Target, a TGS domain-containing protein from Rathayibacter: MKRVEITYGGKPYSLHDTTAAAVRESVEKALDGSASRWLTVNQGEGEPRETSILITPGVAFAVADVAH

Starting binder, a nanobody (VHH): EVQLVESGGGLVQPGGSLRLSCAASGFTFDDYTMSWVRQAPGKGLEWIGRISLSSDTYYNPSLKSLVTISRDNSKNTLYLQMNSLRAEDTATYYCADYAVGVSSSERYSPNALDYWGQGTTVTVSS

In silico complex, binder last:
């Protein structure tokens, strides 16, 4: 199962079943107004705790594929 | 530009089988979870199932014995195999990709889907 790590505002999050490329594409669409500015991500490594983060130029956003 | 083009629809007798295809272009097909959805005439959208980028499958429980979703990433193609078809399976069948970052409560909903194909029509005639 492919997973990405996300750093948003200095805090770690993750998504499953995606790639960093797909996340970047979603972020670009959010910033240009063609998709929702809210991205639902997981906090923690065990049982996922869903949280929504607001995609905005004002908050640092980084994403990386997780090699297994 | 993203394109999803379904094919393989047509007339089939009750009890028959049919395989639908969805040709994808304009995006990196390998990176996305894909889904099949159907809409019977005069009815709402019904989620059939999804297949992850790692080929793990999840199905609507009411349909899981009748359908199989597969993908061929080398051909950018999504498939839906349907067996033991009934008149109530008459519908337009759509393929779609999942939006990234969809909440678990919406994962089985058509609202989680981003780009849609134009659909292919299956008619099961008794």

The site spans a target helix carrying Ala22, Val23, Glu25, Ser26 and Lys29, loop residues Lys2 and Asp17 to Thr19, and strand residues Thr40 and Glu50. The binder's CDR1 lies against Thr19 and the helix, CDR2 meets the loop residues, and CDR3 reaches from the helix to the strands. Numbering is sequential along each chain and follows no antibody scheme.

All structures are computed, and the binding effects estimated from them have not been tested by experiment. Each candidate is made from and compared with the current lead, initially the starting binder.

## Candidate 1: positions 54 and 104

The first candidate pairs Ser54→Leu in CDR2 with Ser104→Tyr in CDR3. Ser54 grazes target Met1 and Lys2, while Ser104 hydrogen-bonds to target Glu50 through both backbone and side chain. Predicted affinity is lower, and the starting binder remains the lead. The variant has no reliable modeled pose. Tyrosine may be too large to reproduce the serine's bonding, but the effects of the swaps cannot be separated.

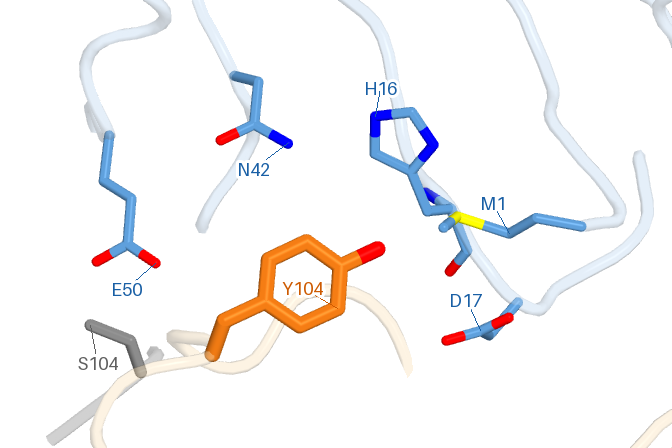
Ser104→Tyr is shown with target residues including Asn42 and Glu50, with the old side chain gray, the new one orange and the target's residues blue. These views use one predicted model apiece and draw its polar contacts as dashes; the text goes by what most predictions agree on, which may be fewer bonds.

## Candidate 2: position 100

Val100→Leu lengthens a CDR3 side chain that rests against Ala22, Val23 and Ser26 of the target helix. The result is a large predicted loss, and valine stays. The binder can no longer be placed with confidence. Since both residues are hydrophobic, the likely problem is shape: leucine branches farther from the backbone and may fit the helix less closely.

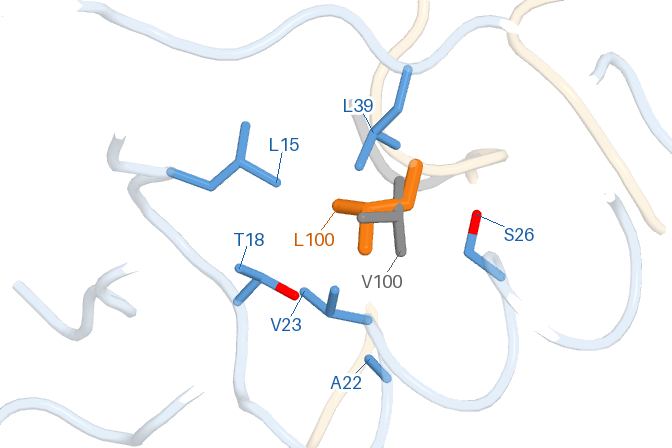
Val100→Leu is shown among target residues including Ala22, Val23 and Ser26.

## Candidate 3: position 103

In CDR3, Ser103→Pro replaces a residue lying against target Thr40. Predicted affinity is higher, and this candidate becomes the current lead. Proline keeps the Thr40 contact and adds no new partner. Its ring restricts backbone rotation, so it may hold the loop in a shape suited to the target strands.

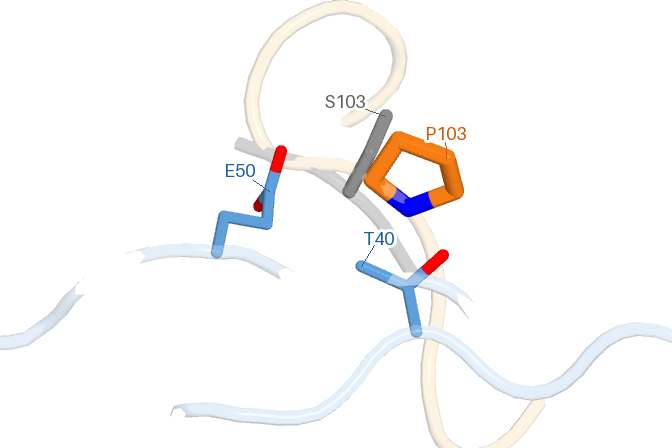
Ser103→Pro is shown with target Thr40 and Glu50.

## Candidate 4: position 33

Thr33→Ala trims a CDR1 residue that only brushes target Asp17. The swap is predicted to be helpful and joins Pro103 in the lead. Alanine's own contact remains marginal, but binder Arg50 gains a salt bridge with Asp17, and binder Leu53 gains a backbone hydrogen bond to it. The smaller side chain probably lets CDR2 settle against the target loop.

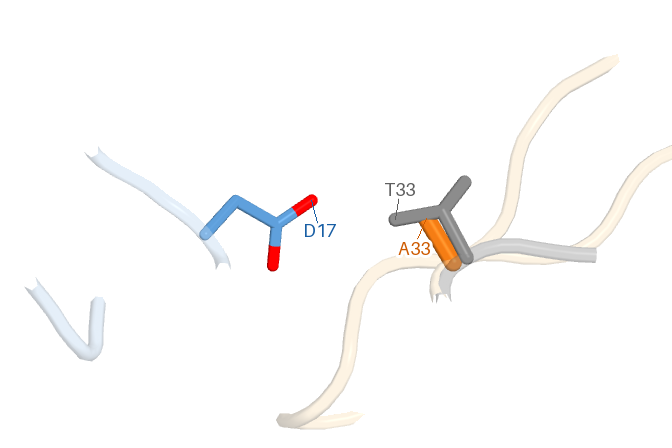
Thr33→Ala is shown beside target Asp17.

## Candidate 5: position 103

Pro103→Leu exchanges the proline against target Thr40 for a larger, more flexible residue. This brings a predicted loss, so proline is retained. Leucine still touches Thr40, and binder Tyr115 gains a hydrogen bond to target Lys29. These contacts do not explain the loss, which is consistent with proline acting through backbone restraint.

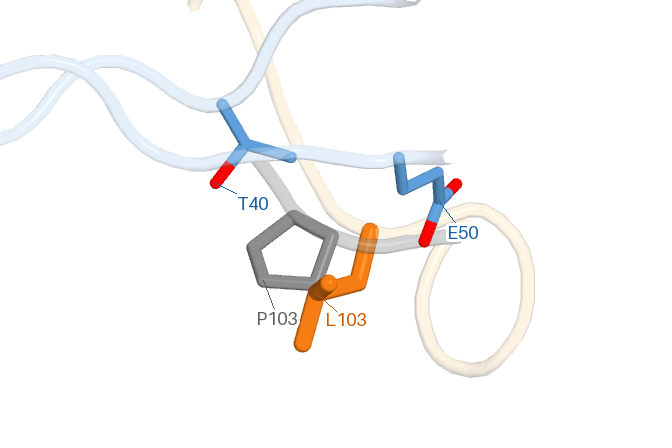
Pro103→Leu is shown with target Thr40 and Glu50.

## Candidate 6: positions 102 and 114

Val102→Asn and Asp114→Asn both alter CDR3. Val102 lightly touches target Thr40, and Asp114 forms a salt bridge with target Lys29. Predicted affinity is much lower, and neither swap is kept. No dependable pose emerges. Neutralizing Asp114 removes the charge that pairs with the lysine, although a polar residue at 102 could also disturb the loop.

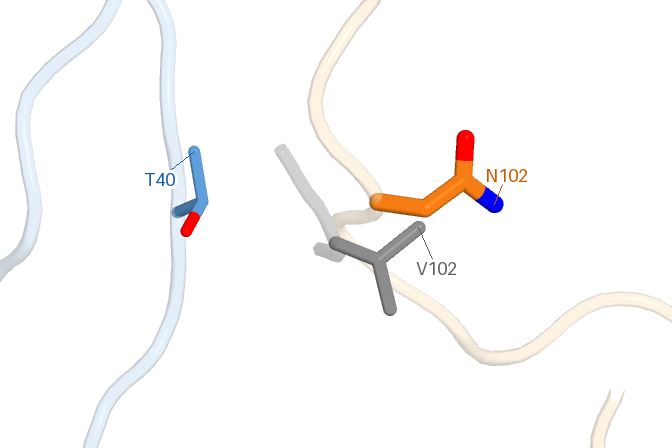
Val102→Asn is shown beside target Thr40.

## Candidate 7: position 101

Gly101→Leu adds a side chain where the CDR3 backbone hydrogen-bonds to the backbone of target Thr40. It is predicted to be very harmful, and the lead keeps glycine. The variant's placement is too uncertain to assign contacts. Backbone pairing needs a close approach, which leucine may obstruct, or the loop may need a conformation that glycine adopts more easily.

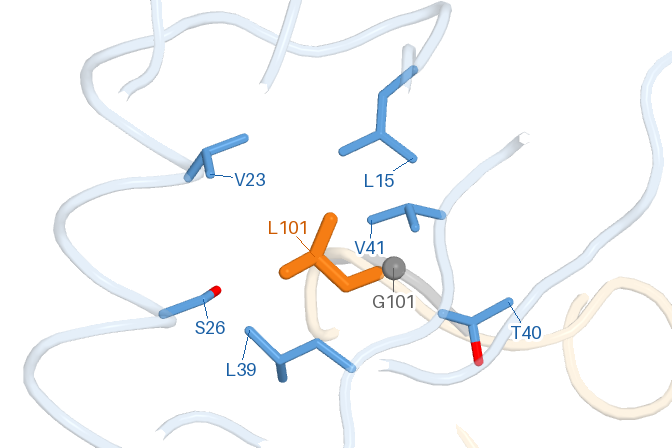
Gly101→Leu is shown with target residues including Leu39, Thr40 and Val41.

## Candidate 8: position 53

Leu53→Lys puts a positive charge in CDR2, where leucine nestles against target Lys2, Asp17 and Thr18 and bonds to Asp17 through its backbone. A large predicted loss follows, and the swap is dropped. The modeled complex has no trustworthy arrangement. Despite the nearby aspartate, lysine may sacrifice nonpolar packing and be repelled by target Lys2.

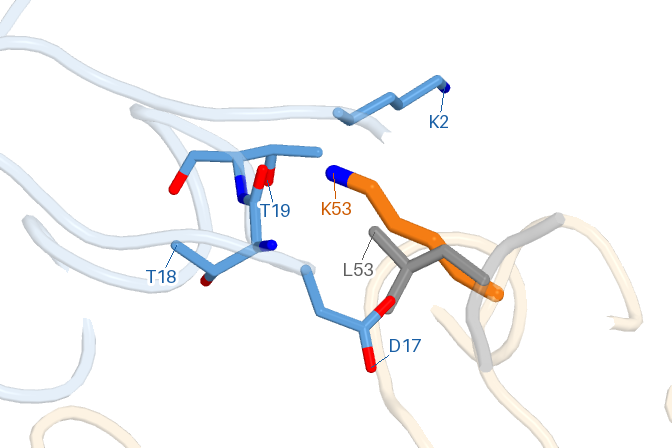
Leu53→Lys is overlaid on the earlier design's pose, with target Lys2, Asp17, Thr18 and Thr19.

## Candidate 9: positions 32 and 102

This candidate combines Tyr32→Arg in CDR1 with Val102→Leu in CDR3. Tyr32 lies against target Ala22 and hydrogen-bonds to target Glu25, while Val102 skims target Thr40. Predicted affinity is lower, leaving the lead unchanged. Arg32 forms a salt bridge with Glu25 but gives up the Ala22 packing, and Leu102 stays peripheral. The charge pair may not compensate for the aromatic ring, though the swap at 102 could contribute.

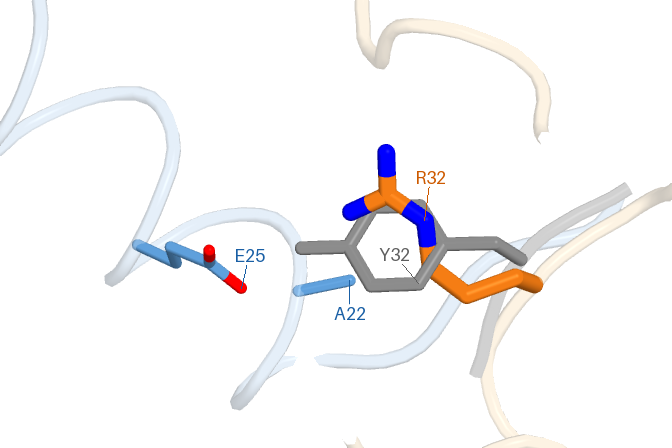
Tyr32→Arg is shown with target Ala22 and Glu25.

## Candidate 10: positions 107 and 114

Arg107→Asn and Asp114→Ile remove opposite charges from CDR3. Arg107 just reaches target Glu50, whereas Asp114 pairs with target Lys29. Together they are predicted to be harmful and are not carried forward. Neither new residue holds a steady target contact. Binder Val100 also loses its packing against target Ser26, while binder Tyr115 gains a hydrogen bond to Lys29. The missing salt bridge is a plausible cause, but its effect is not isolated.

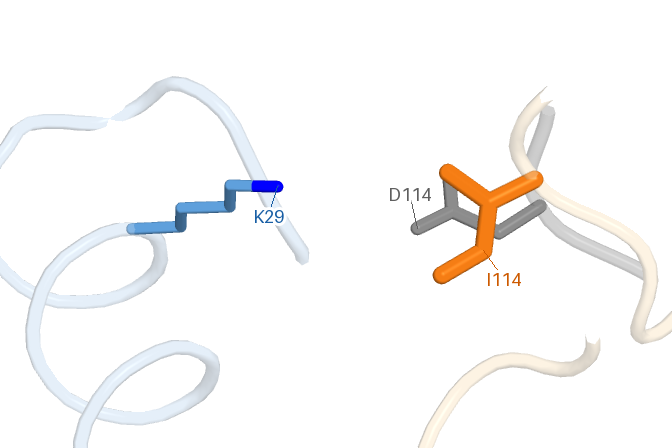
Asp114→Ile is shown beside target Lys29.

## Candidate 11: positions 50 and 52

Arg50→Tyr and Ser52→Ala change CDR2 near target Asp17, which forms a salt bridge with Arg50 and has only glancing contact with Ser52. The pair gives a predicted loss and is set aside. Tyr50 hydrogen-bonds to Asp17, and Ala52 remains at the margin. A neutral hydrogen bond may be a weaker substitute for the charge pair, although losing the serine hydroxyl could matter too.

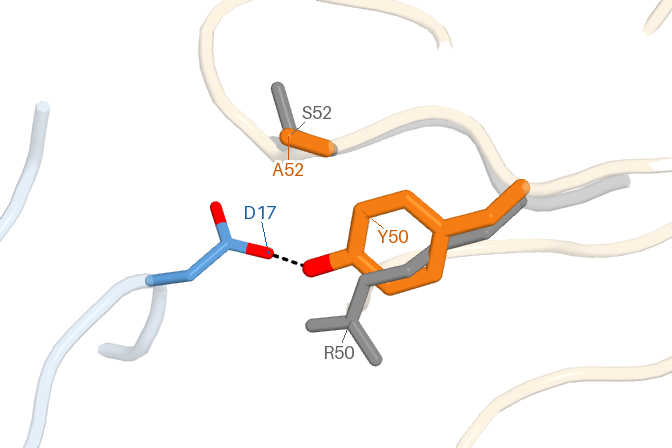
Arg50→Tyr and Ser52→Ala are shown with target Asp17.

## Candidate 12: positions 54 and 109

Ser54→Asn in CDR2 accompanies Ser109→Thr in CDR3. Ser54 brushes target Met1 and Lys2, and Ser109 has no persistent target contact. The outcome is a predicted gain, and both swaps enter the current lead. Asn54 grazes only Met1, and Thr109 still has no steady partner on the target. The contacts do not account for the gain, and neither swap can be credited alone.

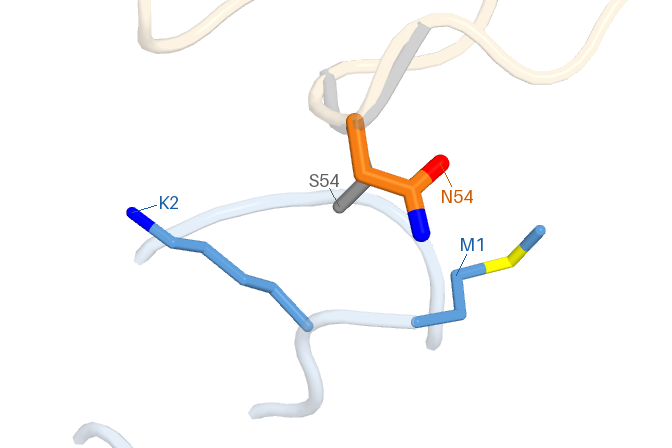
Ser54→Asn is shown with target Met1 and Lys2.

## Candidate 13: position 33

Ala33→Gln places a longer, polar side chain at the CDR1 position bordering target Asp17. Predicted affinity is much lower, so alanine stays. Glutamine makes little contact with Asp17, binder Leu53 loses its backbone hydrogen bond to that residue, and binder Val100 no longer packs against target Ser26. Alanine outranks both threonine and glutamine, suggesting that bulk here keeps neighboring loops from seating.

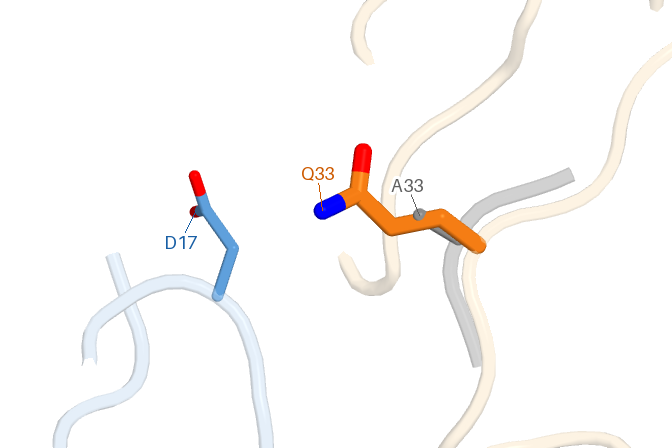
Ala33→Gln is shown beside target Asp17.

## Candidate 14: position 52

Ser52→Lys introduces a long, positive side chain where CDR2 lightly touches target Asp17. The swap is predicted to be very harmful and is discarded. Lysine lies against Asp17 without forming a salt bridge, and the binder shifts on the target. There is probably too little room for it in the lead's arrangement.

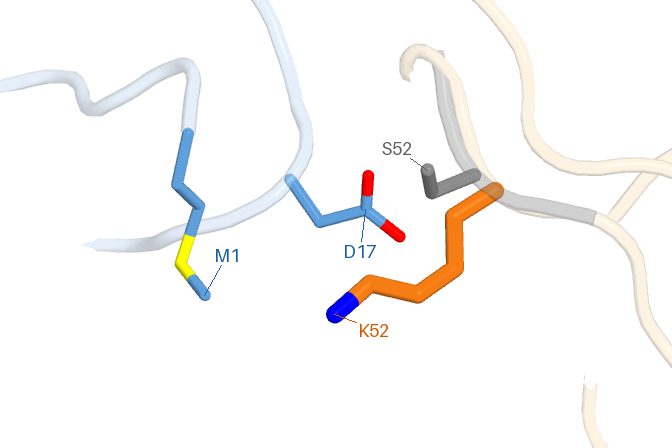
Ser52→Lys is shown with target Met1 and Asp17.

## Candidate 15: position 31

Asp31→Ile makes a CDR1 position hydrophobic. In the current lead, the aspartate both rests against target Thr19 and hydrogen-bonds to it. The predicted loss is large, and aspartate is retained. Isoleucine spreads across target Thr19, Ala21 and Ala22, but the hydrogen bond disappears and binder Leu53 loses its packing against target Lys2. Broader nonpolar contact apparently cannot replace those interactions.

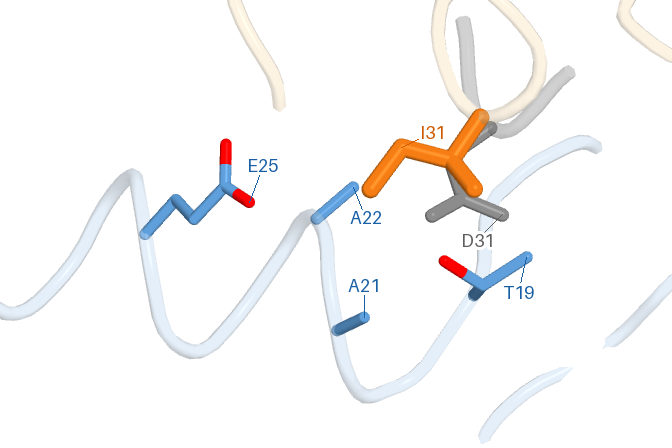
Asp31→Ile is shown with target Thr19, Ala21, Ala22 and Glu25.

## Candidate 16: position 105

Ser105→Arg changes a CDR3 residue with no stable contact to the target. Predicted affinity is far lower, and the lead stands. No reliable pose is obtained, and the serine's contacts offer no explanation. An indirect effect of bulk or charge on the loop, including neighboring Ser104, is possible.

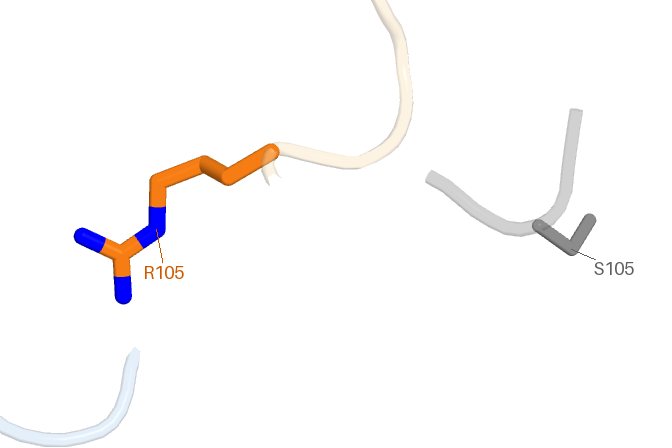
Ser105→Arg is overlaid on the earlier design's pose, with no target residue close enough to draw.

## Candidate 17: position 50

Arg50→Asn shortens and neutralizes the CDR2 residue that forms a salt bridge with target Asp17. This is predicted to be harmful, so arginine remains. Asparagine makes no lasting target contact. Because the swap is made alone, it supports the inference from candidate 11 that arginine's reach and positive charge suit this position.

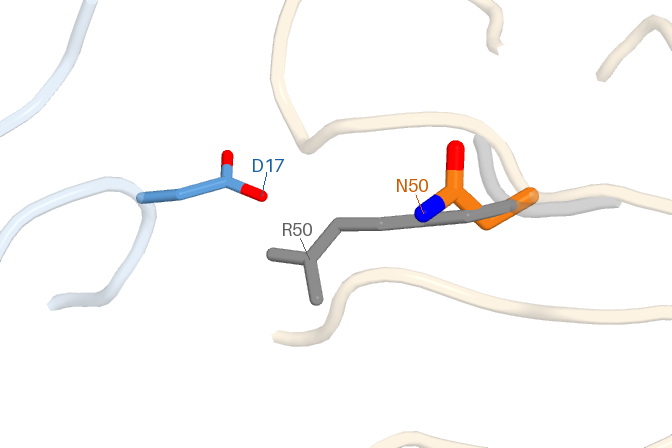
Arg50→Asn is shown beside target Asp17.

## Candidate 18: positions 31 and 100

Asp31→Ser is combined with Val100→Leu. Asp31 touches and hydrogen-bonds to target Thr19, and Val100 sits against target Ala22, Val23 and Ser26. The candidate shows a large predicted loss and is not adopted. Both new residues preserve those contacts, binder Thr28 gains a hydrogen bond to target Glu25, and the binder's Gly101 backbone gains a further bond to target Thr40. The contacts leave the loss unexplained. Candidate 2 makes leucine a likely contributor, without ruling out serine.

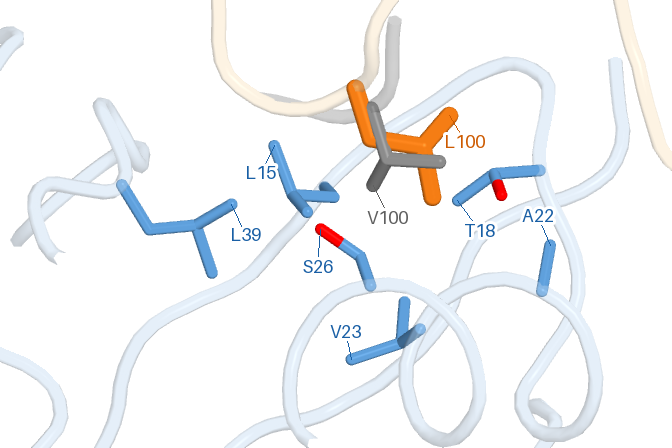
Val100→Leu is shown with target Leu15, Thr18, Ala22, Val23, Ser26 and Leu39.

## Candidate 19: positions 31 and 101

Asp31→Glu extends the side chain bonded to target Thr19, and Gly101→Glu adds a charged one where the binder pairs with the backbone of target Thr40. Predicted affinity is much lower, and both swaps are dropped. The binder's position is uncertain. Crowding at 101 would agree with candidate 7, though the longer acid at 31 may also fit poorly.

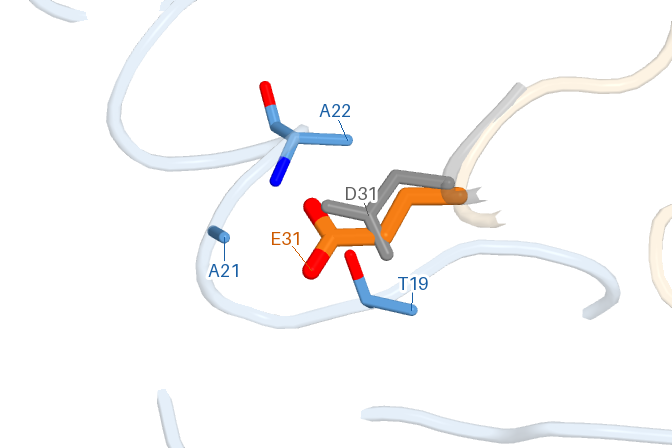
Asp31→Glu is overlaid on the earlier design's pose, with target Thr19, Ala21 and Ala22.

## The final design

The best design overall is candidate 12, which carries Thr33→Ala, Ser54→Asn, Ser103→Pro and Ser109→Thr. Its predicted affinity is much higher than that of the starting binder, and its interface is modeled with confidence.

Final sequence: EVQLVESGGGLVQPGGSLRLSCAASGFTFDDYAMSWVRQAPGKGLEWIGRISLNSDTYYNPSLKSLVTISRDNSKNTLYLQMNSLRAEDTATYYCADYAVGVPSSERYTPNALDYWGQGTTVTVSS

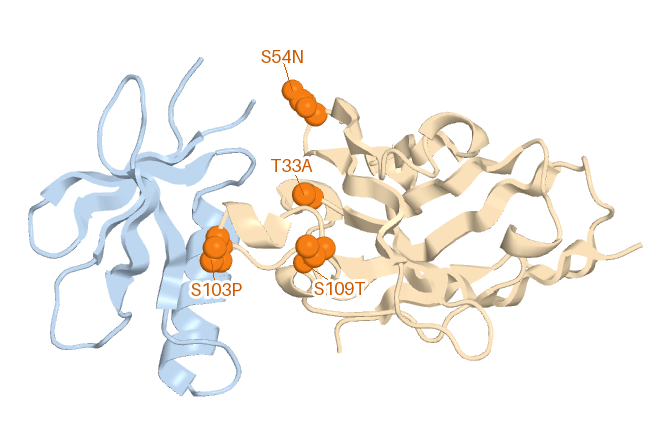
The whole final complex is shown with the target pale blue, the binder pale orange and the side chains that differ from the start as orange spheres.

## What the predictions favor

Against the target helix and strands, the predictions favor a closely fitting CDR3: compact, hydrophobic valine at 100, glycine at 101 for backbone pairing with target Thr40, and proline at 103. Around this core, binder Tyr32 meets target Ala22 and Glu25, binder Ser104 bonds to target Glu50, and binder Asp114 pairs with target Lys29. Keeping these aromatic, small polar and acidic side chains appears preferable, though each is changed only alongside another swap.

At the target loop from Asp17 to Thr19, the favored binder has hydrogen-bonding aspartate at 31, long, positive arginine at 50 and nonpolar leucine at 53. A small alanine at 33 seems to let the latter two engage Asp17. Binder Asn54 and Thr109 are supported only as a pair.

The predictions argue against added bulk at binder positions 33, 100 and 101, isoleucine at 31, lysine at 52 or 53, and arginine at 105. Extra contacts or a nearby opposite charge do not ensure a predicted gain, and this target appears to prefer side chains that leave the existing packing and polar pairs room to form.